# Reading a nanobody interface on ribosomal protein eL18

The target is large ribosomal subunit protein eL18 from a Micrarchaeota archaeon: MKKSKFRGPENAELKALVAMLEKTARKSHSGVWATVAEFLQKPARVKKNKAVNLYKLEKIAKDGDTIVVPSVLLGVGELKKKITVAAFKASKSAREKLGKNLISVREMAEKNPEGKKVRIILG

The starting nanobody, numbered sequentially along its chain: QVQLVESGGGLVQVGGSLRLSCVVSGSISFLGLVGWYRQAPGKRREMVADIVSSGSTIYAGSVKGRFTISRDNAKKTSYLQMNNVKPEDTGVYYCRLINFGSYWGQGTQVTVSS

This is the structural model for those sequences.
């Protein structure tokens, strides 16, 4: 009987992030971080296909929103709304445009372990 | 709408085995944190086991070594294998998902008889 193949993270940093998010989700009963951890374990192609540009965030976000993009954040468009964004990966353009408003997924989970008012956005 | 349906409950003799299933249906792409809980008559609902998307598991001390939780993300299903059951394992067993919301199934009765 063939064993079912389970795809895990591709590198040590990703595996560590997933483990941290899963520990956080258990401790805080956080569906947000459990869901982000589940998405991050998808193949890199899936994460790239679900990339999010700044114009999408500008369209759907409200001032004061806290957003996690577990895929890739790209820099097309403008983002004038005052929001905090965590991204798994971000293009150079997205990093430059967001500056201090862009943080890591790890940092967001550490500061908000319950995931309160965190929105997950995918492309 | 998300719906959880437990199955596999029933009568089992002390020392026997039983396999519970929880099938998740509806518009849902992620299972999140999956748990099994149980409630004996007159007692509070207690956690039995949970499993996260990586396959990492935690068990209540009373079932560790006897029960095994698993999940199949593609089939949106979780299983609870109950081995070497004891009278104190009698109760209604519930599956739970914690993702964007918290969802419970309706429960399946397990009765351990001698």

The site is largely helical. Target Glu22, Arg26, Glu38 and Gln41 offer polar partners, while Thr35, Phe39, the loop residue His29 and the strand residue Ile120 offer packing surfaces. All structures and binding outcomes here come from computer prediction, not measurement. The starting nanobody is our first working design.

## S29I, G32D and I51A

Q: Would S29I, G32D and I51A make the binder better?

A: Probably not; it looks far worse, with no reliable pose. In the working design, binder Ser29 and Ile51 only graze the target, but Gly32 hydrogen-bonds through its backbone to target Glu38. An aspartate there may repel that glutamate.

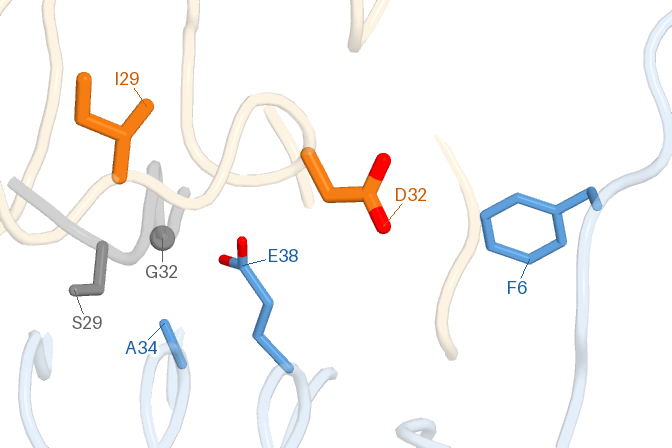
G32D and S29I are laid onto the earlier pose near target Phe6, Ala34 and Glu38, with old side chains gray, new ones orange and target residues blue. In every panel, a dashed line is a polar contact in that particular model; the text counts only contacts that most of the models share.

## V52T, S53G and I58N

Q: Would V52T, S53G and I58N hurt the binder's grip?

A: Yes, predicted binding weakens sharply, and placement becomes uncertain. In CDR2, binder Val52 and Ile58 pack against target Arg26, while Ser53 hydrogen-bonds to target Glu22 and Gln41. The candidate makes both packing residues more polar and removes the serine hydroxyl, so several losses may add up.

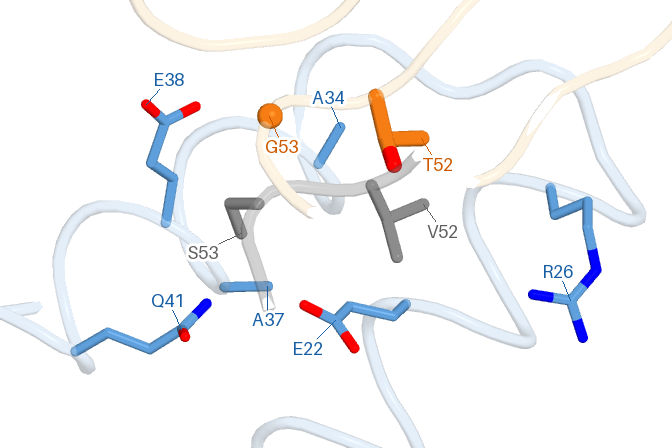
S53G and V52T are shown with target Glu22, Arg26, Glu38 and Gln41.

## F30Y and S53N

Q: Do F30Y and S53N weaken or strengthen binding?

A: They weaken it, in the prediction. Binder Tyr30 keeps phenylalanine's contacts with target Thr35, Glu38, Phe39 and Lys42. Binder Asn53 still bonds to target Gln41, but its bond to Glu22 now involves backbone. Binder Leu33 loses target Arg26. These modest changes don't single out either substitution.

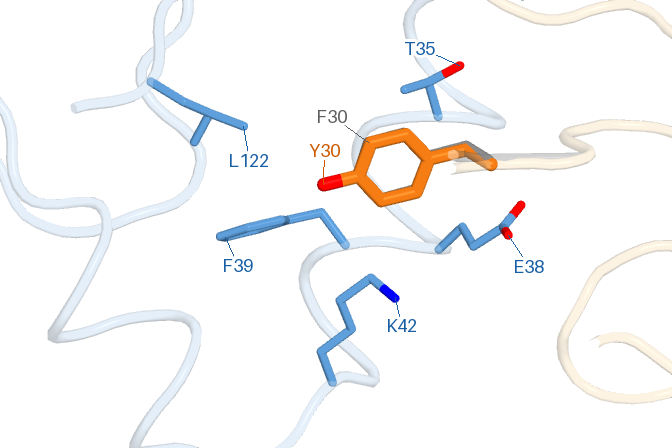
F30Y is shown with target Thr35, Glu38, Phe39 and Lys42.

## I51Y, S53D and I98P

Q: Do I51Y, S53D and I98P impair binding?

A: Yes, predicted binding is severely impaired, with no convincing complex. Binder Asp53 brings negative charge to a position flanked by target Glu22 and Glu38. Proline could also distort CDR3, where binder Ile98 packs against target His29.

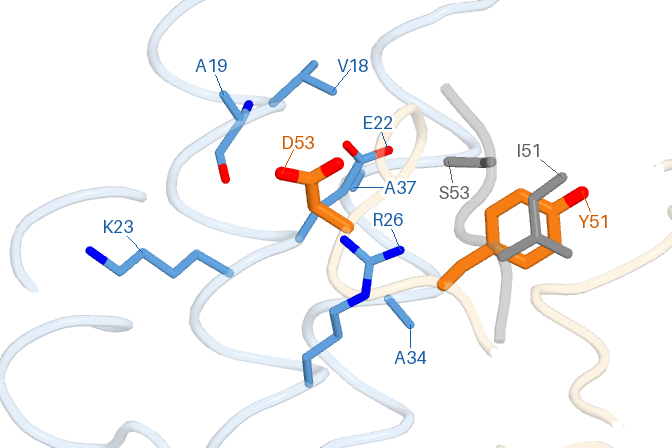
S53D and I51Y are laid onto the earlier pose near target Glu22, Arg26 and Ala34.

## S29A, G32D and I58V

Q: Are S29A, G32D and I58V tolerated without loss of affinity?

A: No, predicted affinity falls steeply, and the pose is unresolved. Aspartate again replaces binder Gly32 beside target Glu38, which strengthens our suspicion of it. However, valine at binder position 58 also offers target Arg26 less surface.

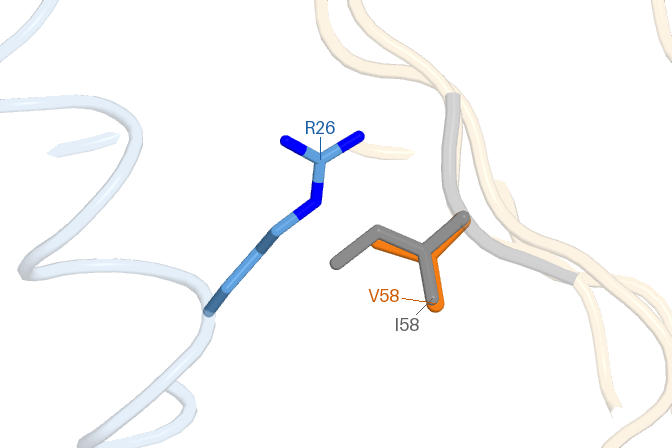
I58V is laid onto the earlier pose beside target Arg26.

## L31F and N99S

Q: Do L31F and N99S weaken or strengthen association with the target?

A: They strengthen the modelled association, and this candidate becomes the working design. Binder Phe31 retains the backbone hydrogen bond to target Glu38, and Ser99, like asparagine, only brushes the target. Elsewhere, binder Leu33 gains packing on target Ala25, while binder Arg71 loses its salt bridge to Glu38. The contacts don't clearly explain the gain.

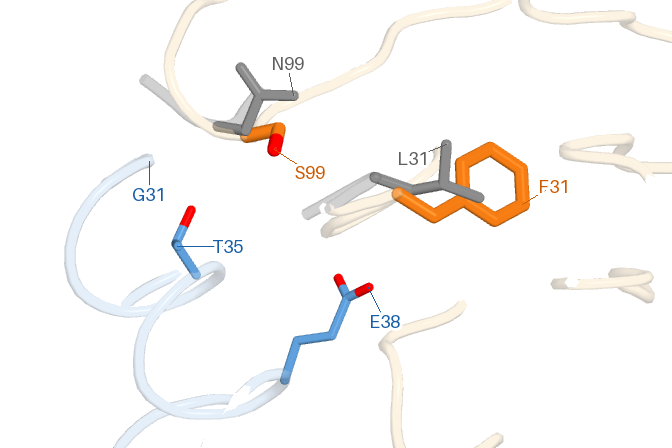
N99S and L31F are shown with target Gly31, Thr35 and Glu38.

## V52S, T57P and I58N

Q: Would V52S, T57P and I58N make the binder better?

A: Probably not; it looks much worse, and no dependable pose emerges. Binder Thr57 scarcely meets the target, but Val52 and Ile58 both rest against target Arg26. Arginine has a hydrocarbon stem beneath its charged tip, which small polar replacements probably cover poorly.

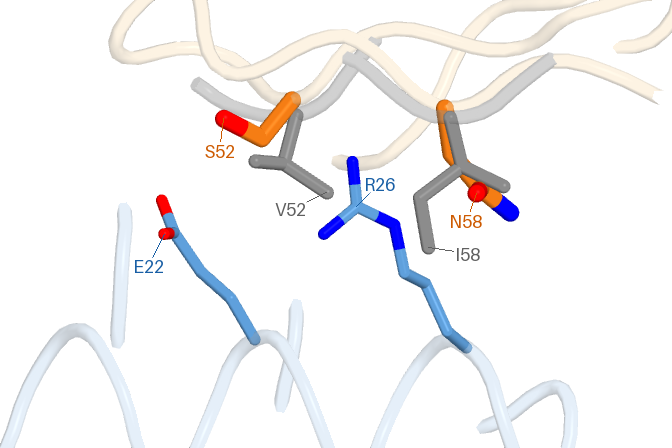
V52S and I58N are laid onto the earlier pose near target Glu22 and Arg26.

## V52Y, I98S and F100T

Q: Would V52Y, I98S and F100T hurt the binder's grip?

A: Yes, binding is expected to weaken greatly, with the binder's position left in doubt. Binder Ile98 packs on target His29, and binder Phe100 on target Thr35 and Ile120. Serine and threonine offer much less nonpolar surface, while tyrosine may crowd binder position 52.

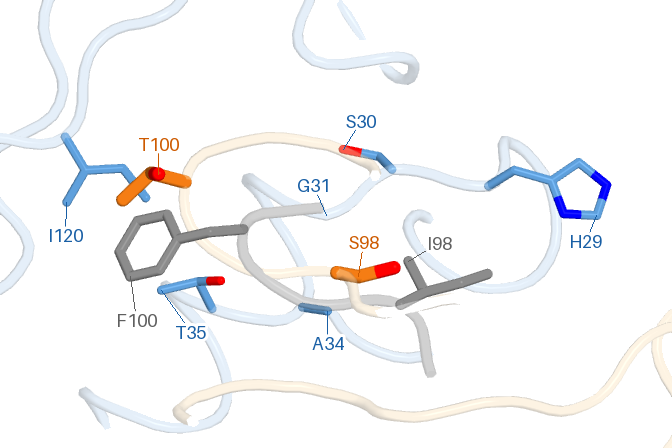
I98S and F100T are shown with target His29, Thr35 and Ile120.

## F30L and T57P

Q: Do F30L and T57P weaken or strengthen binding?

A: They weaken computed binding. Binder Leu30 keeps target Thr35 and Glu38 but loses Phe39 and Lys42, and binder Leu33 loses target Ala25. Binder Pro57 remains marginal, as threonine was. Thinner CDR1 packing may explain the decline in this setting.

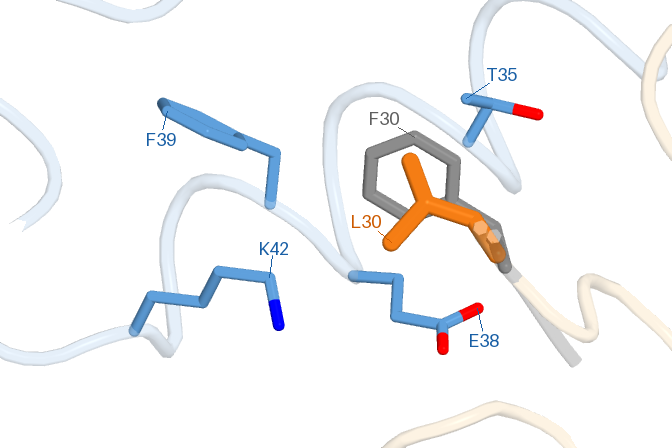
F30L is shown with target Thr35, Glu38, Phe39 and Lys42.

## S56Y, T57L and I58V

Q: Do S56Y, T57L and I58V impair binding?

A: Yes, modelled binding suffers badly, and no pose is trustworthy. Binder Ser56 hydrogen-bonds to target Arg26, with Ile58 packed alongside. A bulky tyrosine and a shorter valine could both spoil that fit.

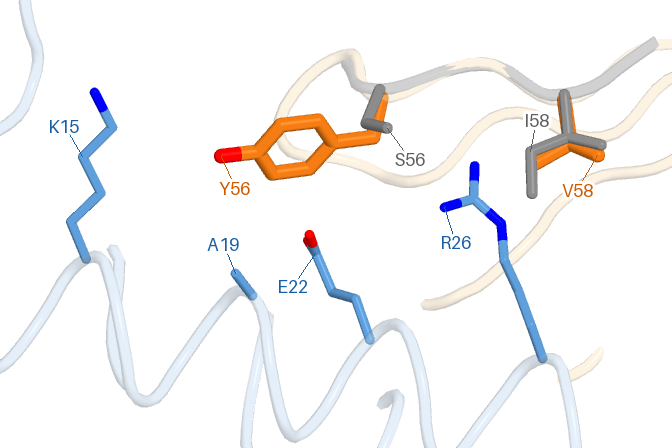
S56Y and I58V are laid onto the earlier pose near target Glu22 and Arg26.

## T57P, F100Y and G101S

Q: Are T57P, F100Y and G101S tolerated without loss of affinity?

A: Yes, predicted affinity even improves, and all three enter the working design. Binder Tyr100 keeps the packing on target Ile120, adds Val32, and hydrogen-bonds to Ile120's backbone. Its own backbone bonds to target Thr35, which also gains a bond from binder Ser99. Meanwhile, binder Phe30 loses target Lys42, and binder Leu33 loses target Ala25.

Binder Pro57 and Ser101 contribute little direct contact. An aromatic ring tipped with a hydroxyl is thus the likeliest source of the gain, though it isn't tested alone.

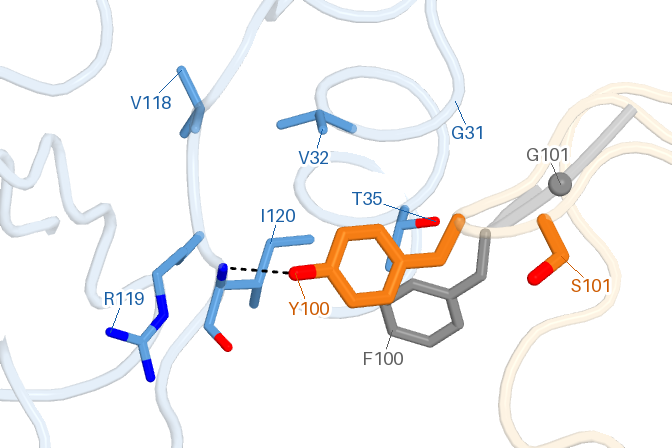
F100Y and G101S are shown with target Val32, Thr35 and Ile120.

## I58D, I98M and S99Q

Q: Do I58D, I98M and S99Q weaken or strengthen association with the target?

A: They greatly weaken the predicted association, leaving no credible pose. Aspartate might attract target Arg26, but it sacrifices binder Ile58's nonpolar packing. Glutamine may be too long to reproduce binder Ser99's bond to target Thr35. Methionine's effect can't be separated from theirs.

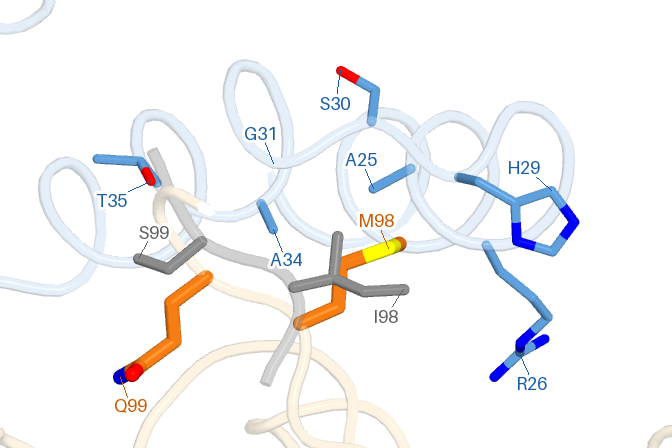
I98M and S99Q are shown with target His29, Gly31 and Thr35.

## F30M, G32R and I51Y

Q: Would F30M, G32R and I51Y make the binder better?

A: Probably not; it looks far worse and cannot be placed reliably. Methionine replaces binder Phe30's ring against target Thr35, Glu38 and Phe39. Arginine at binder position 32 should suit Glu38's charge, yet this candidate fares like those carrying aspartate. Perhaps the position simply lacks room.

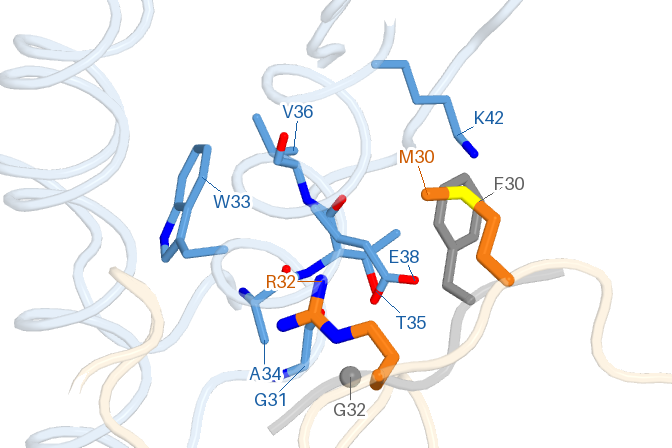
F30M and G32R are laid onto the earlier pose near target Ala34, Thr35 and Glu38.

## F30L, S53N and I98M

Q: Would F30L, S53N and I98M hurt the binder's grip?

A: No, they improve the predicted grip, giving a new working design. Binder Leu30 now keeps target Thr35, Glu38 and Phe39. Binder Asn53 packs and bonds against target Gln41, with a backbone bond to Glu22. Binder Met98 reaches target Gly31 as well as His29.

The surroundings adjust too. Binder Asp50 trades its salt bridge with target Arg26 for a hydrogen bond to His29, which binder Leu33 now touches. Binder Ser56 loses its backbone bond to Arg26, and binder Arg71 regains target Glu38. Each substitution appeared earlier in a weaker candidate, so context evidently matters.

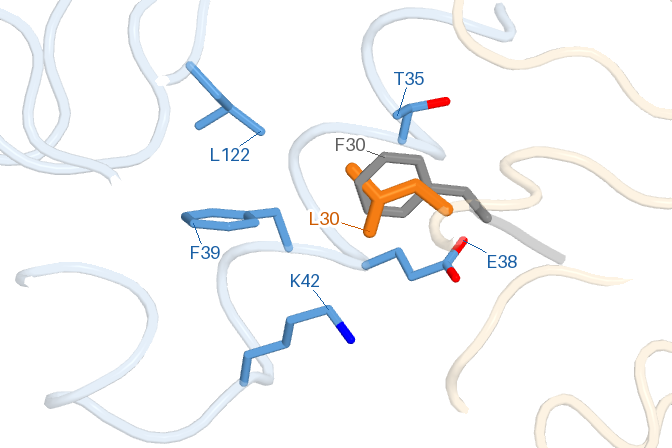
F30L is shown with target Thr35, Glu38, Phe39 and Leu122.

## L30F, N53S and M98R

Q: Do L30F, N53S and M98R weaken or strengthen binding?

A: They weaken modelled binding drastically, and the pose shifts. Binder Phe30 has no stable contact, Ser53 retains only packing on target Glu38, and Arg98 loses target His29. The first two substitutions restore the previous working design's residues, so suspicion falls on placing a charge at position 98.

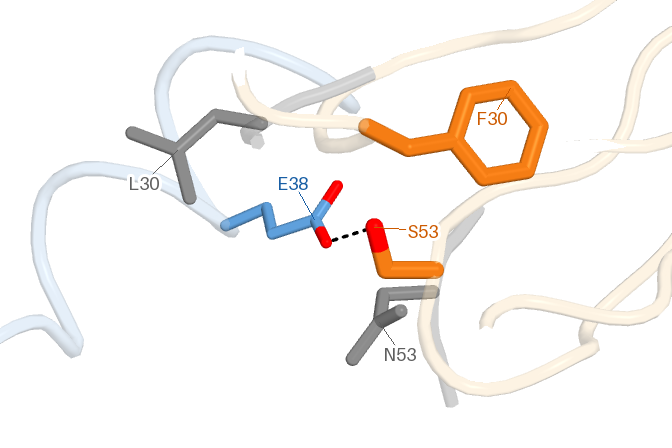
L30F and N53S are shown near target Glu38, with the old binder laid onto the new pose.

## L30F, N53S and I58Y

Q: Do L30F, N53S and I58Y impair binding?

A: Yes, computed binding is heavily impaired, with no settled pose. The same reversions now accompany a large ring in place of binder Ile58. Since binder Phe30 and Ser53 supported a pose before, crowding at target Arg26 is a plausible cause.

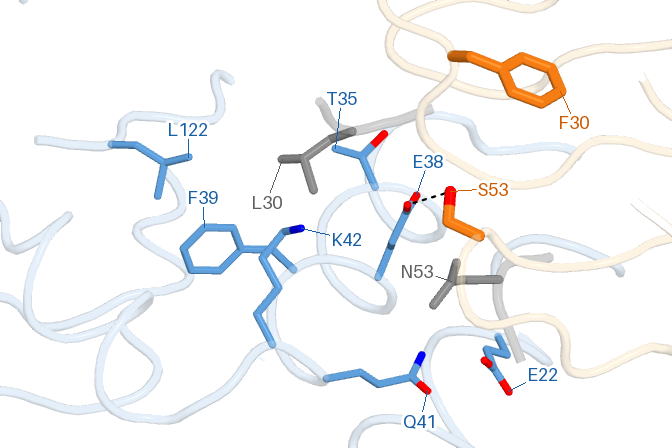
N53S and L30F are shown with target Glu22, Glu38, Phe39 and Gln41.

## G32F and N53A

Q: Are G32F and N53A tolerated without loss of affinity?

A: No, expected affinity drops sharply, and the binding arrangement is uncertain. Alanine cannot reproduce binder Asn53's side-chain bond to target Gln41. Phenylalanine adds bulk where binder Gly32 brings its backbone up to target Glu38. Either could be responsible.

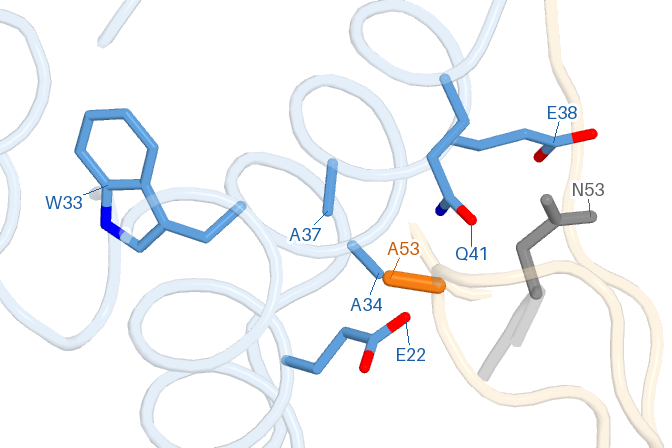
N53A is shown with target Glu22, Glu38 and Gln41.

## What this target wants

The best design overall is the last working design: QVQLVESGGGLVQVGGSLRLSCVVSGSISLFGLVGWYRQAPGKRREMVADIVNSGSPIYAGSVKGRFTISRDNAKKTSYLQMNNVKPEDTGVYYCRLMSYSSYWGQGTQVTVSS

It carries F30L, L31F, S53N, T57P, I98M, N99S, F100Y and G101S. Its interface is predicted with confidence, and its computed binding is far better than the starting nanobody's.

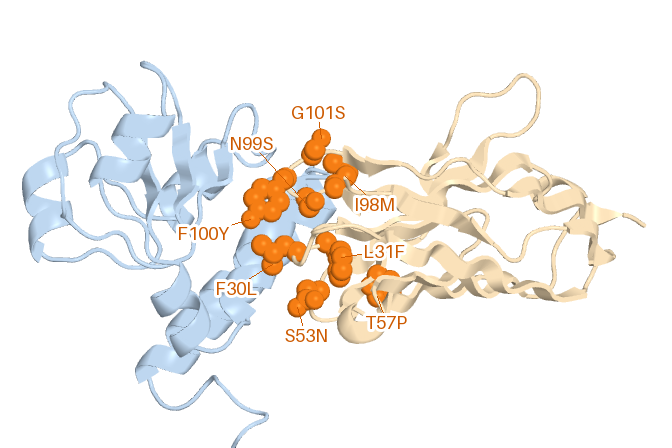
The final complex shows the target in pale blue, the binder in pale orange and side chains that differ from the start as orange spheres.

In CDR1, the predictions favor a nonpolar residue at position 30 against target Thr35 and Phe39. Target Glu38 is held by the backbones of binder Phe31 and Gly32, with a salt bridge from framework Arg71.

In CDR2, they favor Val52 and Ile58 against target Arg26, and small, neutral hydrogen-bonding residues, Asn53 and Ser54, facing target Glu22 and Gln41.

In CDR3, they favor uncharged, flexible Met98 against target His29 and aromatic Tyr100 against target Ile120. Binder Tyr37, Asp50 and Arg96 also hydrogen-bond to His29.

The predictions discourage replacing binder Gly32, Val52 or Ile58, putting glycine, alanine or aspartate at position 53, putting arginine at 98, or stripping nonpolar bulk from CDR3. Because every candidate combines substitutions, these preferences remain inferences.